Designing a minibinder against a Pseudomonas ThiS family protein

The target is a ThiS family protein from Pseudomonas. Its site spans several strands and adjoining loops, with both nonpolar and charged side chains.

Target sequence: MPQIIIASQFADLTNGRKTWALPCANALQLMEGLRVDEPLLYSAIVEGDYRLKPFISLVIDDIPYADEEQWSEIPLNAHSTALIISAVAGG

Starting binder, a helical protein of 64 residues: SEIEEALREYLKYFNPRSLRRLSVPALRRFVRQFEEIARRYPSLESLVRPYIEAMRRLIEEKEQ

Modelled complex:
């Protein structure tokens, strides 16, 4: 399963978990899985219909994505990592 | 500062190899975001400026 990694500033929203596995085949399914499994994290990083909030990036297999993408066109496989990071500190 | 540290970690993902993989629309989005960081945090402008310049150069290259 793909591995989700979040920046430390988000850990309070996931009960201290910084890394976990999430079954998904593309970035849209990743976003949908976050919406269901981690609704506090999801609401902190996403606005509207799958638009990442300003300064939030999703880094999939070392490629950064932000704002709006055709998320269903960005694949993940069993060895993929997805990092959720912010250009600015939360505090 | 915490803000500077966060930005430096974030910028590791904007290395030359990764930037070349980005589409022109993606590069334009990141230029706008980095310009907003510089506007909101003037003390960090010198940190983001080389990245803005690199991305603009890549946009020009890709549009030729």
């Amino acid at each position: 399963m793909p591995q989700i990694i979040i920046a430390s500033q988000f850990a309070d929203l996931t009960n201290g978990r910084k890394t976990w596995a999430l079954p998904c085949a593309n970035a849209l399914q990743l976003m949908e899985g976050l919406r269901v499994d981690e609704p506090l994290l999801y609401s902190a990083i996403v606005e509207g219909d799958y638009r990442l909030k300003p300064f939030i990036s999703l880094v999939i297999d070392d490629i950064p994505y932000a704002d709006e993408e055709q998320w269903s066109e960005i694949p993940l496989n069993a060895h993929s990592t997805a990092l959720i990071i912010s250009a600015v500190a939360g505090g | 500062s915490e803000i500077e540290e966060a930005l430096r970690e974030y910028l590791k993902y904007f290395n030359p190899r990764s930037l070349r993989r980005l589409s022109v629309p993606a590069l334009r989005r990141f230029v706008r975001q980095f310009e907003e960081i510089a506007r909101r945090y003037p003390s960090l402008e010198s940190l983001v400026r080389p990245y803005i310049e690199a991305m603009r150069r890549l946009i020009e290259e890709k549009e030729q």

All structures and binding changes here are computed predictions, not observations. Each design adds binder substitutions to the template, the best design so far, and is compared with it. Substitutions come in pairs, so their separate effects can only be inferred.

1. Would you keep F14W/R29H or drop it? Prediction: drop it; binding suffers greatly. In binder helix 1, Trp14 rests on target Pro64, as Phe14 does. In helix 3, Arg29 touches target Asp67, hydrogen-bonds to the Glu68 backbone and forms a salt bridge with Glu69, whereas His29 reaches only target Ala66. A shorter, mostly neutral histidine probably suits this acidic loop less well.

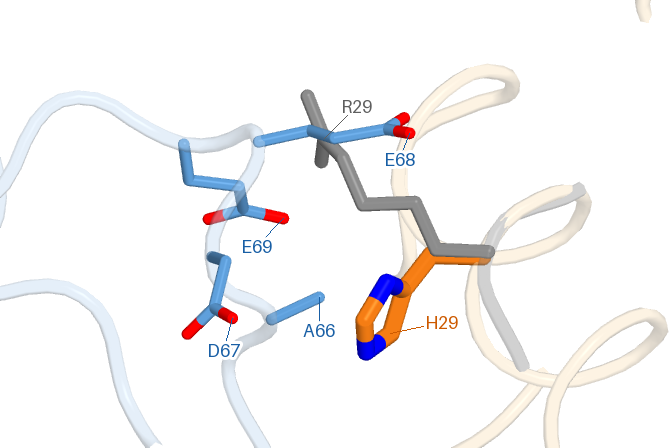
R29H beside target Ala66, Asp67, Glu68 and Glu69, with the old side chain gray, the new one orange and target residues blue. The close-ups each come from a single predicted structure, whose polar contacts are dashed; the discussion ignores those that don't recur across predictions.

2. What happens to binding with L22K/Y41M? Prediction: it weakens. Both positions lie in binder loops. Leu22 packs against target Pro64; Lys22 instead bonds to that backbone and leans on target Ile63. Met41 preserves Tyr41's contact with target Val88, while binder Arg29 switches its salt bridge from target Glu69 to Glu68. The new hydrogen bond may not repay placing a charge against nonpolar residues.

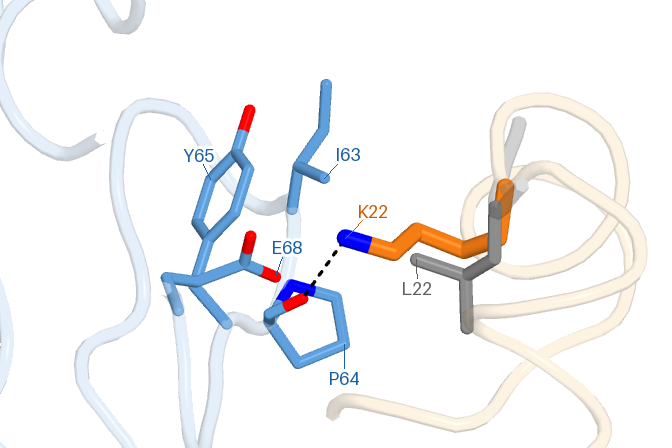
L22K beside target Ile63, Pro64, Tyr65 and Glu68.

3. Does F14L/A26R make the binder stick better? Prediction: no, binding is much worse. In helix 3, Ala26 only grazes target Glu69, while Arg26 forms a salt bridge with it and meets target Tyr65. However, Leu14 nearly loses target Pro64, and binder Tyr41 leaves target Val88. Lost nonpolar packing may outweigh the added charge pairing.

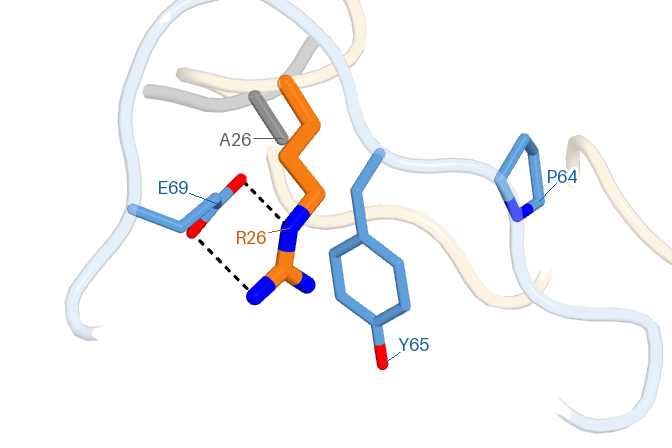
A26R beside target Pro64, Tyr65 and Glu69.

4. Which binds more tightly, S18N/L22S or the template? Prediction: the template. In helix 2, Asn18 retains Ser18's hydrogen bond to the target Asp62 backbone. Small, polar Ser22 scarcely reaches target Pro64, which Leu22 covers. Binder Arg29 also loses its salt bridge to target Glu69, and new hydrogen bonds to target Gln70 and Ala66 apparently fail to compensate.

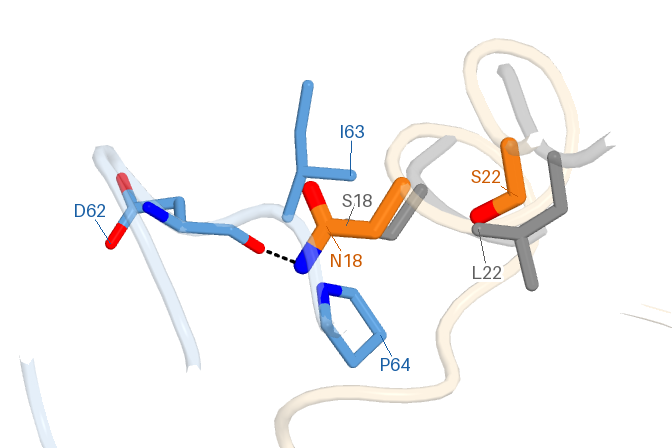
S18N/L22S beside target Asp62, Ile63 and Pro64.

5. Would you keep P25R/F30Y or drop it? Prediction: keep it; binding improves, and this becomes the template. In helix 3, Pro25 has no lasting target contact, but Arg25 forms salt bridges with target Asp67 and Glu69, despite lying near target Arg51. Tyr30 keeps Phe30's packing on target Pro64 and Ala66, gives up Tyr65, and adds hydrogen bonds to Ser57 and the Pro64 backbone. Binder Arg29 trades target Glu69 for Asp67 and bonds to the Leu52 backbone. The added charge and the hydroxyl could each help.

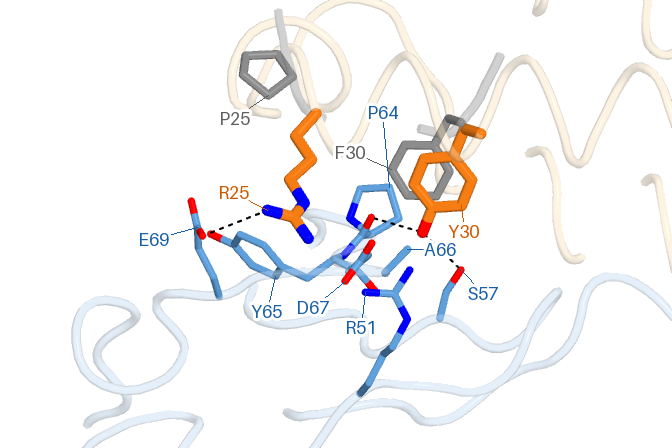
P25R/F30Y beside target Arg51, Ser57, Pro64, Asp67 and Glu69.

6. What happens if we go with Y10F/Y30F? Prediction: binding gets much weaker. Both binder rings stay packed, Phe10 in helix 1 against target Ser57, Ile85, Ser86 and Ala87. Without hydroxyls, however, neither hydrogen-bonds to target Ser57, and Phe30 cannot bond to the target Pro64 backbone. At least one hydroxyl seems important.

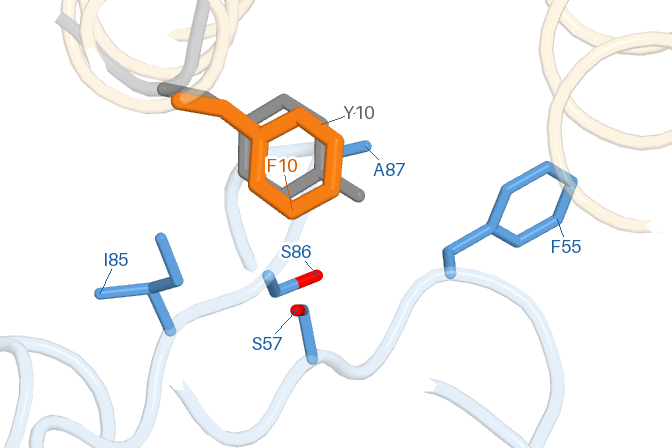
Y10F beside target Phe55, Ser57, Ile85, Ser86 and Ala87.

7. Does F14L/R25E improve the binder's hold? Prediction: no, it weakens it greatly. Leu14 still touches target Pro64, but binder Leu22 no longer does. Glu25 forfeits Arg25's salt bridges to target Asp67 and Glu69 and finds no stable partner, plausibly because the acidic loop repels it.

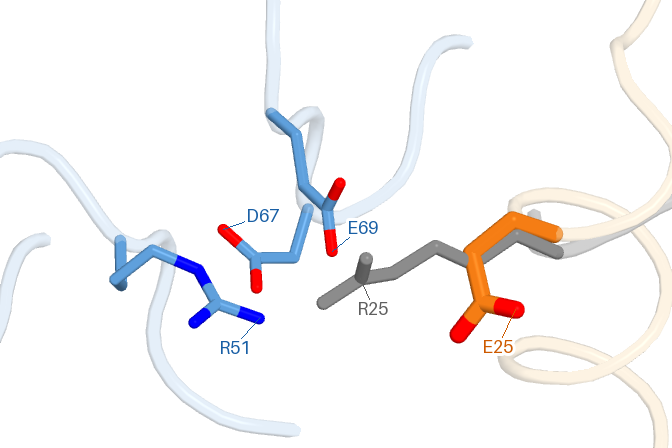
R25E beside target Arg51, Asp67 and Glu69.

8. Compare F14L/S18T with the template: which binds more tightly? Prediction: the template, by far. There, binder Phe14 covers target Pro64 and binder Ser18 bonds to the target Asp62 backbone. The variant cannot be placed reliably, so its contacts offer no explanation, although designs 3 and 7 also cast suspicion on Leu14.

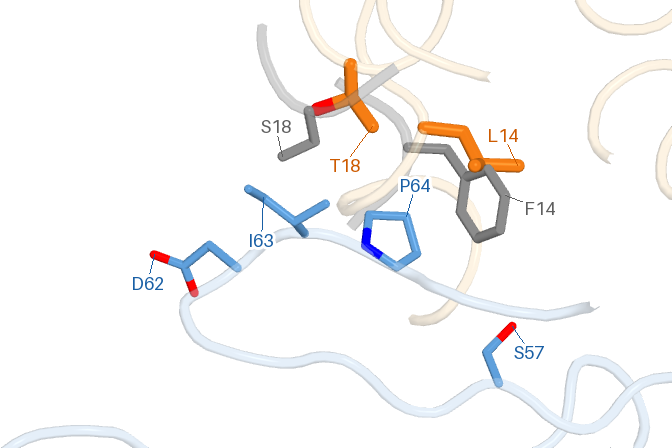
F14L/S18T beside target Ser57, Asp62, Ile63 and Pro64.

9. Is Y30I/Q33L one to keep or drop? Prediction: drop it; binding suffers badly. In the template, Gln33 of helix 3 lies against target Pro54 and Phe55. The variant's placement is uncertain, but isoleucine cannot supply Tyr30's side-chain hydrogen bonds to target Ser57 and Pro64, a plausible cost.

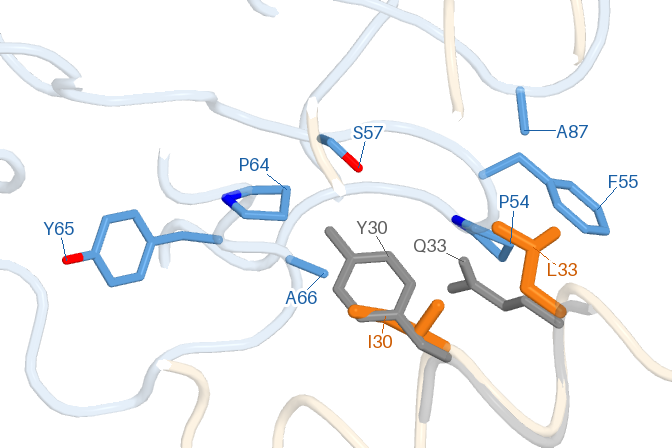
Y30I/Q33L laid onto the template's pose, beside target Pro54, Phe55, Ser57 and Pro64.

10. How does binding respond to R29D/Y30L? Prediction: it falls sharply. Asp29 replaces a salt bridge to target Asp67 with a like-charge encounter and loses the bond to the target Leu52 backbone. Leu30 keeps only target Ala66, and binder Leu22 slides from target Pro64 to Tyr65. Repulsion and lost hydrogen bonding may both contribute.

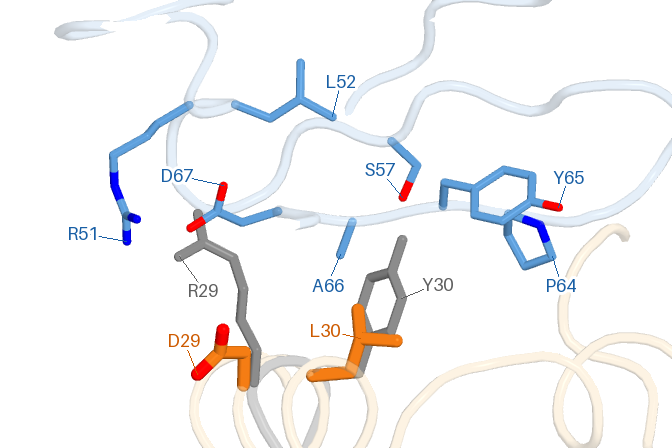
R29D/Y30L beside target Leu52, Ser57, Pro64, Ala66 and Asp67.

11. Does F14R/R25G make the binder stick better? Prediction: no, binding is far worse. No dependable bound structure emerges. Chemically, Arg14 puts charge where a nonpolar ring meets target Pro64, while Gly25 removes the side chain that pairs with target Asp67 and Glu69 and may loosen helix 3.

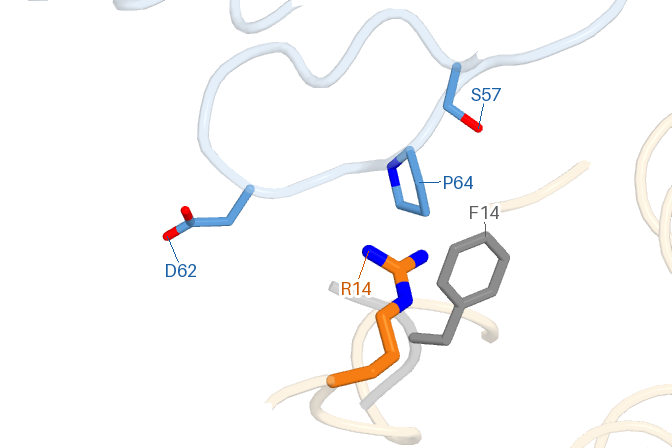
F14R laid onto the template's pose, beside target Ser57, Asp62 and Pro64.

12. Which holds the target more tightly, R21W/Y30M or the template? Prediction: the template, by a wide margin. In helix 2, Trp21 touches target Ile63 just as Arg21 does. Met30 retains target Ala66 but loses Ser57 and Pro64, and binder Leu22 again shifts to target Tyr65. The resemblance to design 10 points toward the missing tyrosine.

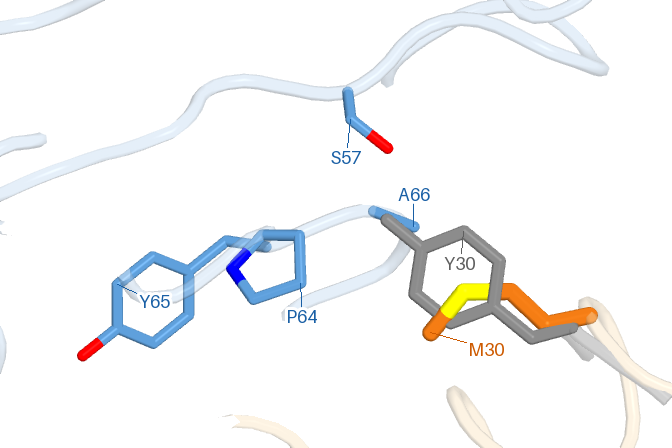
Y30M beside target Ser57, Pro64, Tyr65 and Ala66.

13. Would you keep Y10I/Y30F or drop it? Prediction: drop it; binding weakens greatly. How this variant sits is unclear. As in design 6, both binder positions lose the hydroxyl that bonds to target Ser57, so their contributions remain entangled.

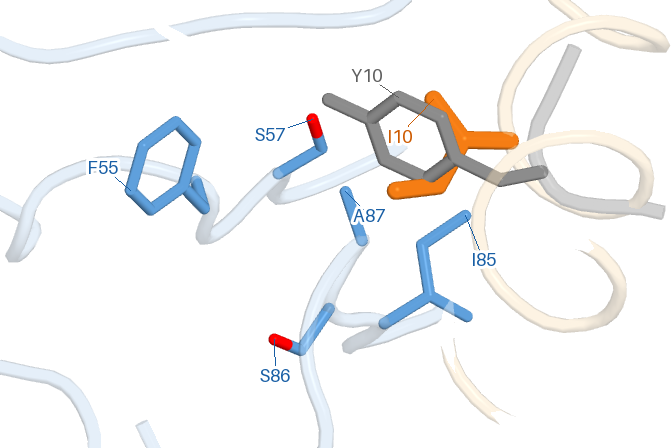
Y10I beside target Phe55, Ser57, Ile85, Ser86 and Ala87.

14. What happens to binding with I3Q/Q33M? Prediction: it improves, and this becomes the template. Ile3, early in helix 1, makes no consistent contact, whereas Gln3 hydrogen-bonds to the backbone of target Ala87 and Ala89 and rests on Val88. Binder Glu2 now touches target Ala89 too. Met33 keeps target Phe55 but releases Pro54. An amide suits exposed backbone and methionine suits an aromatic ring, so either may contribute.

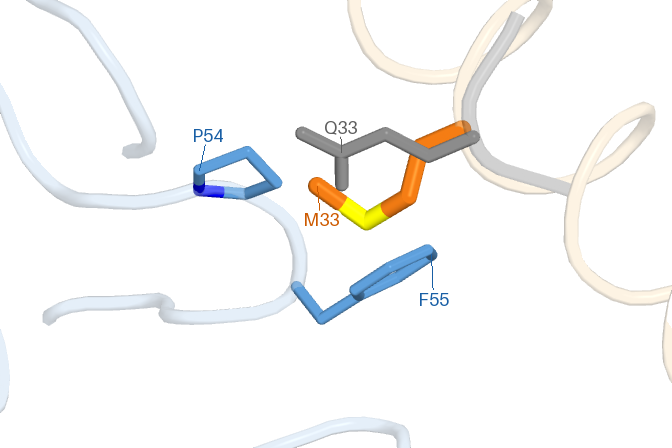
Q33M beside target Pro54 and Phe55.

15. Does Y10A/L19R make the binder stick better? Prediction: yes, binding improves, and both substitutions are carried forward. Ala10 gives up Tyr10's contacts with target Ser57, Ile85 and Ser86, keeping only Ala87, which binder Met33 now also reaches. Neither Leu19 nor Arg19, in helix 2, engages the target steadily, and binder Arg29 loses its salt bridge to target Asp67. The contacts do not explain the gain. Still, Tyr10 is dispensable here, which suggests Y30F as a liability in designs 6 and 13.

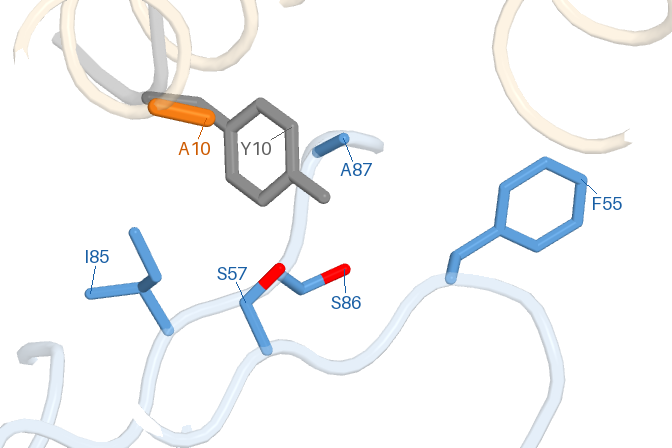
Y10A beside target Phe55, Ser57, Ile85, Ser86 and Ala87.

16. Compare E2P/R40K with the template: which binds more tightly? Prediction: the template, by a long way. Its Glu2 touches target Ala89, and its Arg40, late in helix 3, lies against target Phe55. Proline might alter the start of helix 1, and lysine lacks arginine's flat end group, but without a trustworthy bound structure the cause stays open.

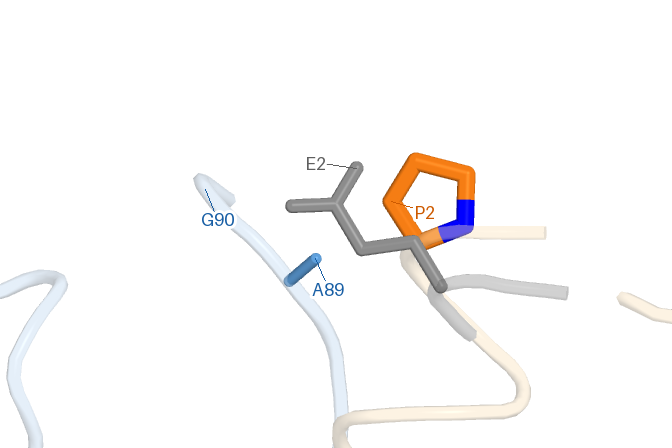
E2P beside target Ala89 and Gly90.

17. Would you keep Y13L/I37F or drop it? Prediction: drop it; binding suffers greatly. In the template, Tyr13 of helix 1 covers target Val59, Leu83 and Ile85, while Ile37 of helix 3 fits against target Phe55 and Ala87. Leucine may underfill one patch and phenylalanine crowd the other, though the variant's position is too uncertain to tell.

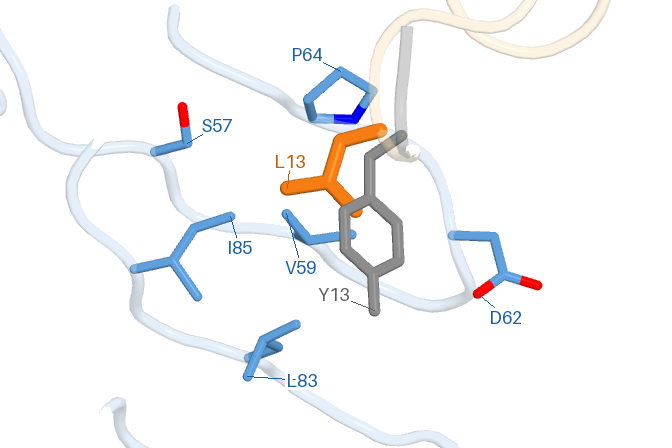
Y13L laid onto the template's pose, beside target Val59, Leu83 and Ile85.

The best overall is design 15, which carries I3Q/Y10A/L19R/P25R/F30Y/Q33M. It is predicted to bind far better than the starting binder, with a confidently modelled interface.

Final sequence: SEQEEALREALKYFNPRSRRRLSVRALRRYVRMFEEIARRYPSLESLVRPYIEAMRRLIEEKEQ

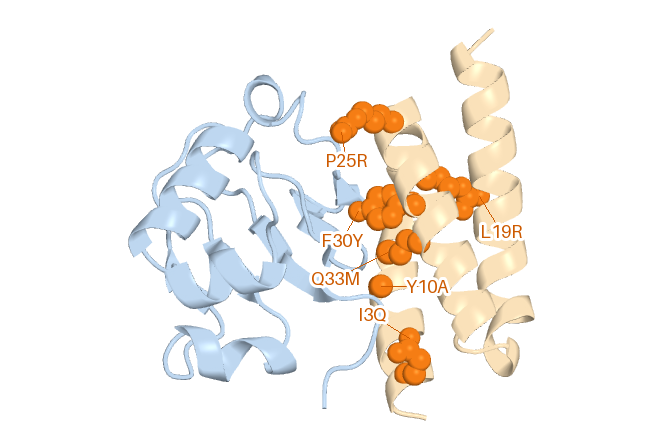
The final complex, with the target pale blue, the binder pale orange and side chains that differ from the start as orange spheres.

What does this target want from a binder? At the center, the predictions favor tyrosine at binder position 30, packing on target Pro64 while bonding to its backbone and to Ser57. Binder Phe14 and Leu22 add nonpolar cover for that proline. Toward the acidic loop they favor positive charge: binder Arg25 ends up paired with target Asp67, Glu68 and Glu69, while binder Arg29 bonds to the backbone of target Lys53, Pro54 and Ile56.

Around this center, the favored design uses Gln3 to hydrogen-bond to the target's tail, aromatic Tyr13 to cover its hydrophobic strands, and Met33, Glu36, Ile37 and Arg40 to surround target Phe55. Alanine suffices at binder position 10, at least alongside Arg19.

Although no substitution is tested alone, the predictions argue against acidic residues at binder positions 25 and 29, polar residues at 22, and replacing Phe14 or Tyr30. They also disfavor the pairs E2P/R40K and Y13L/I37F.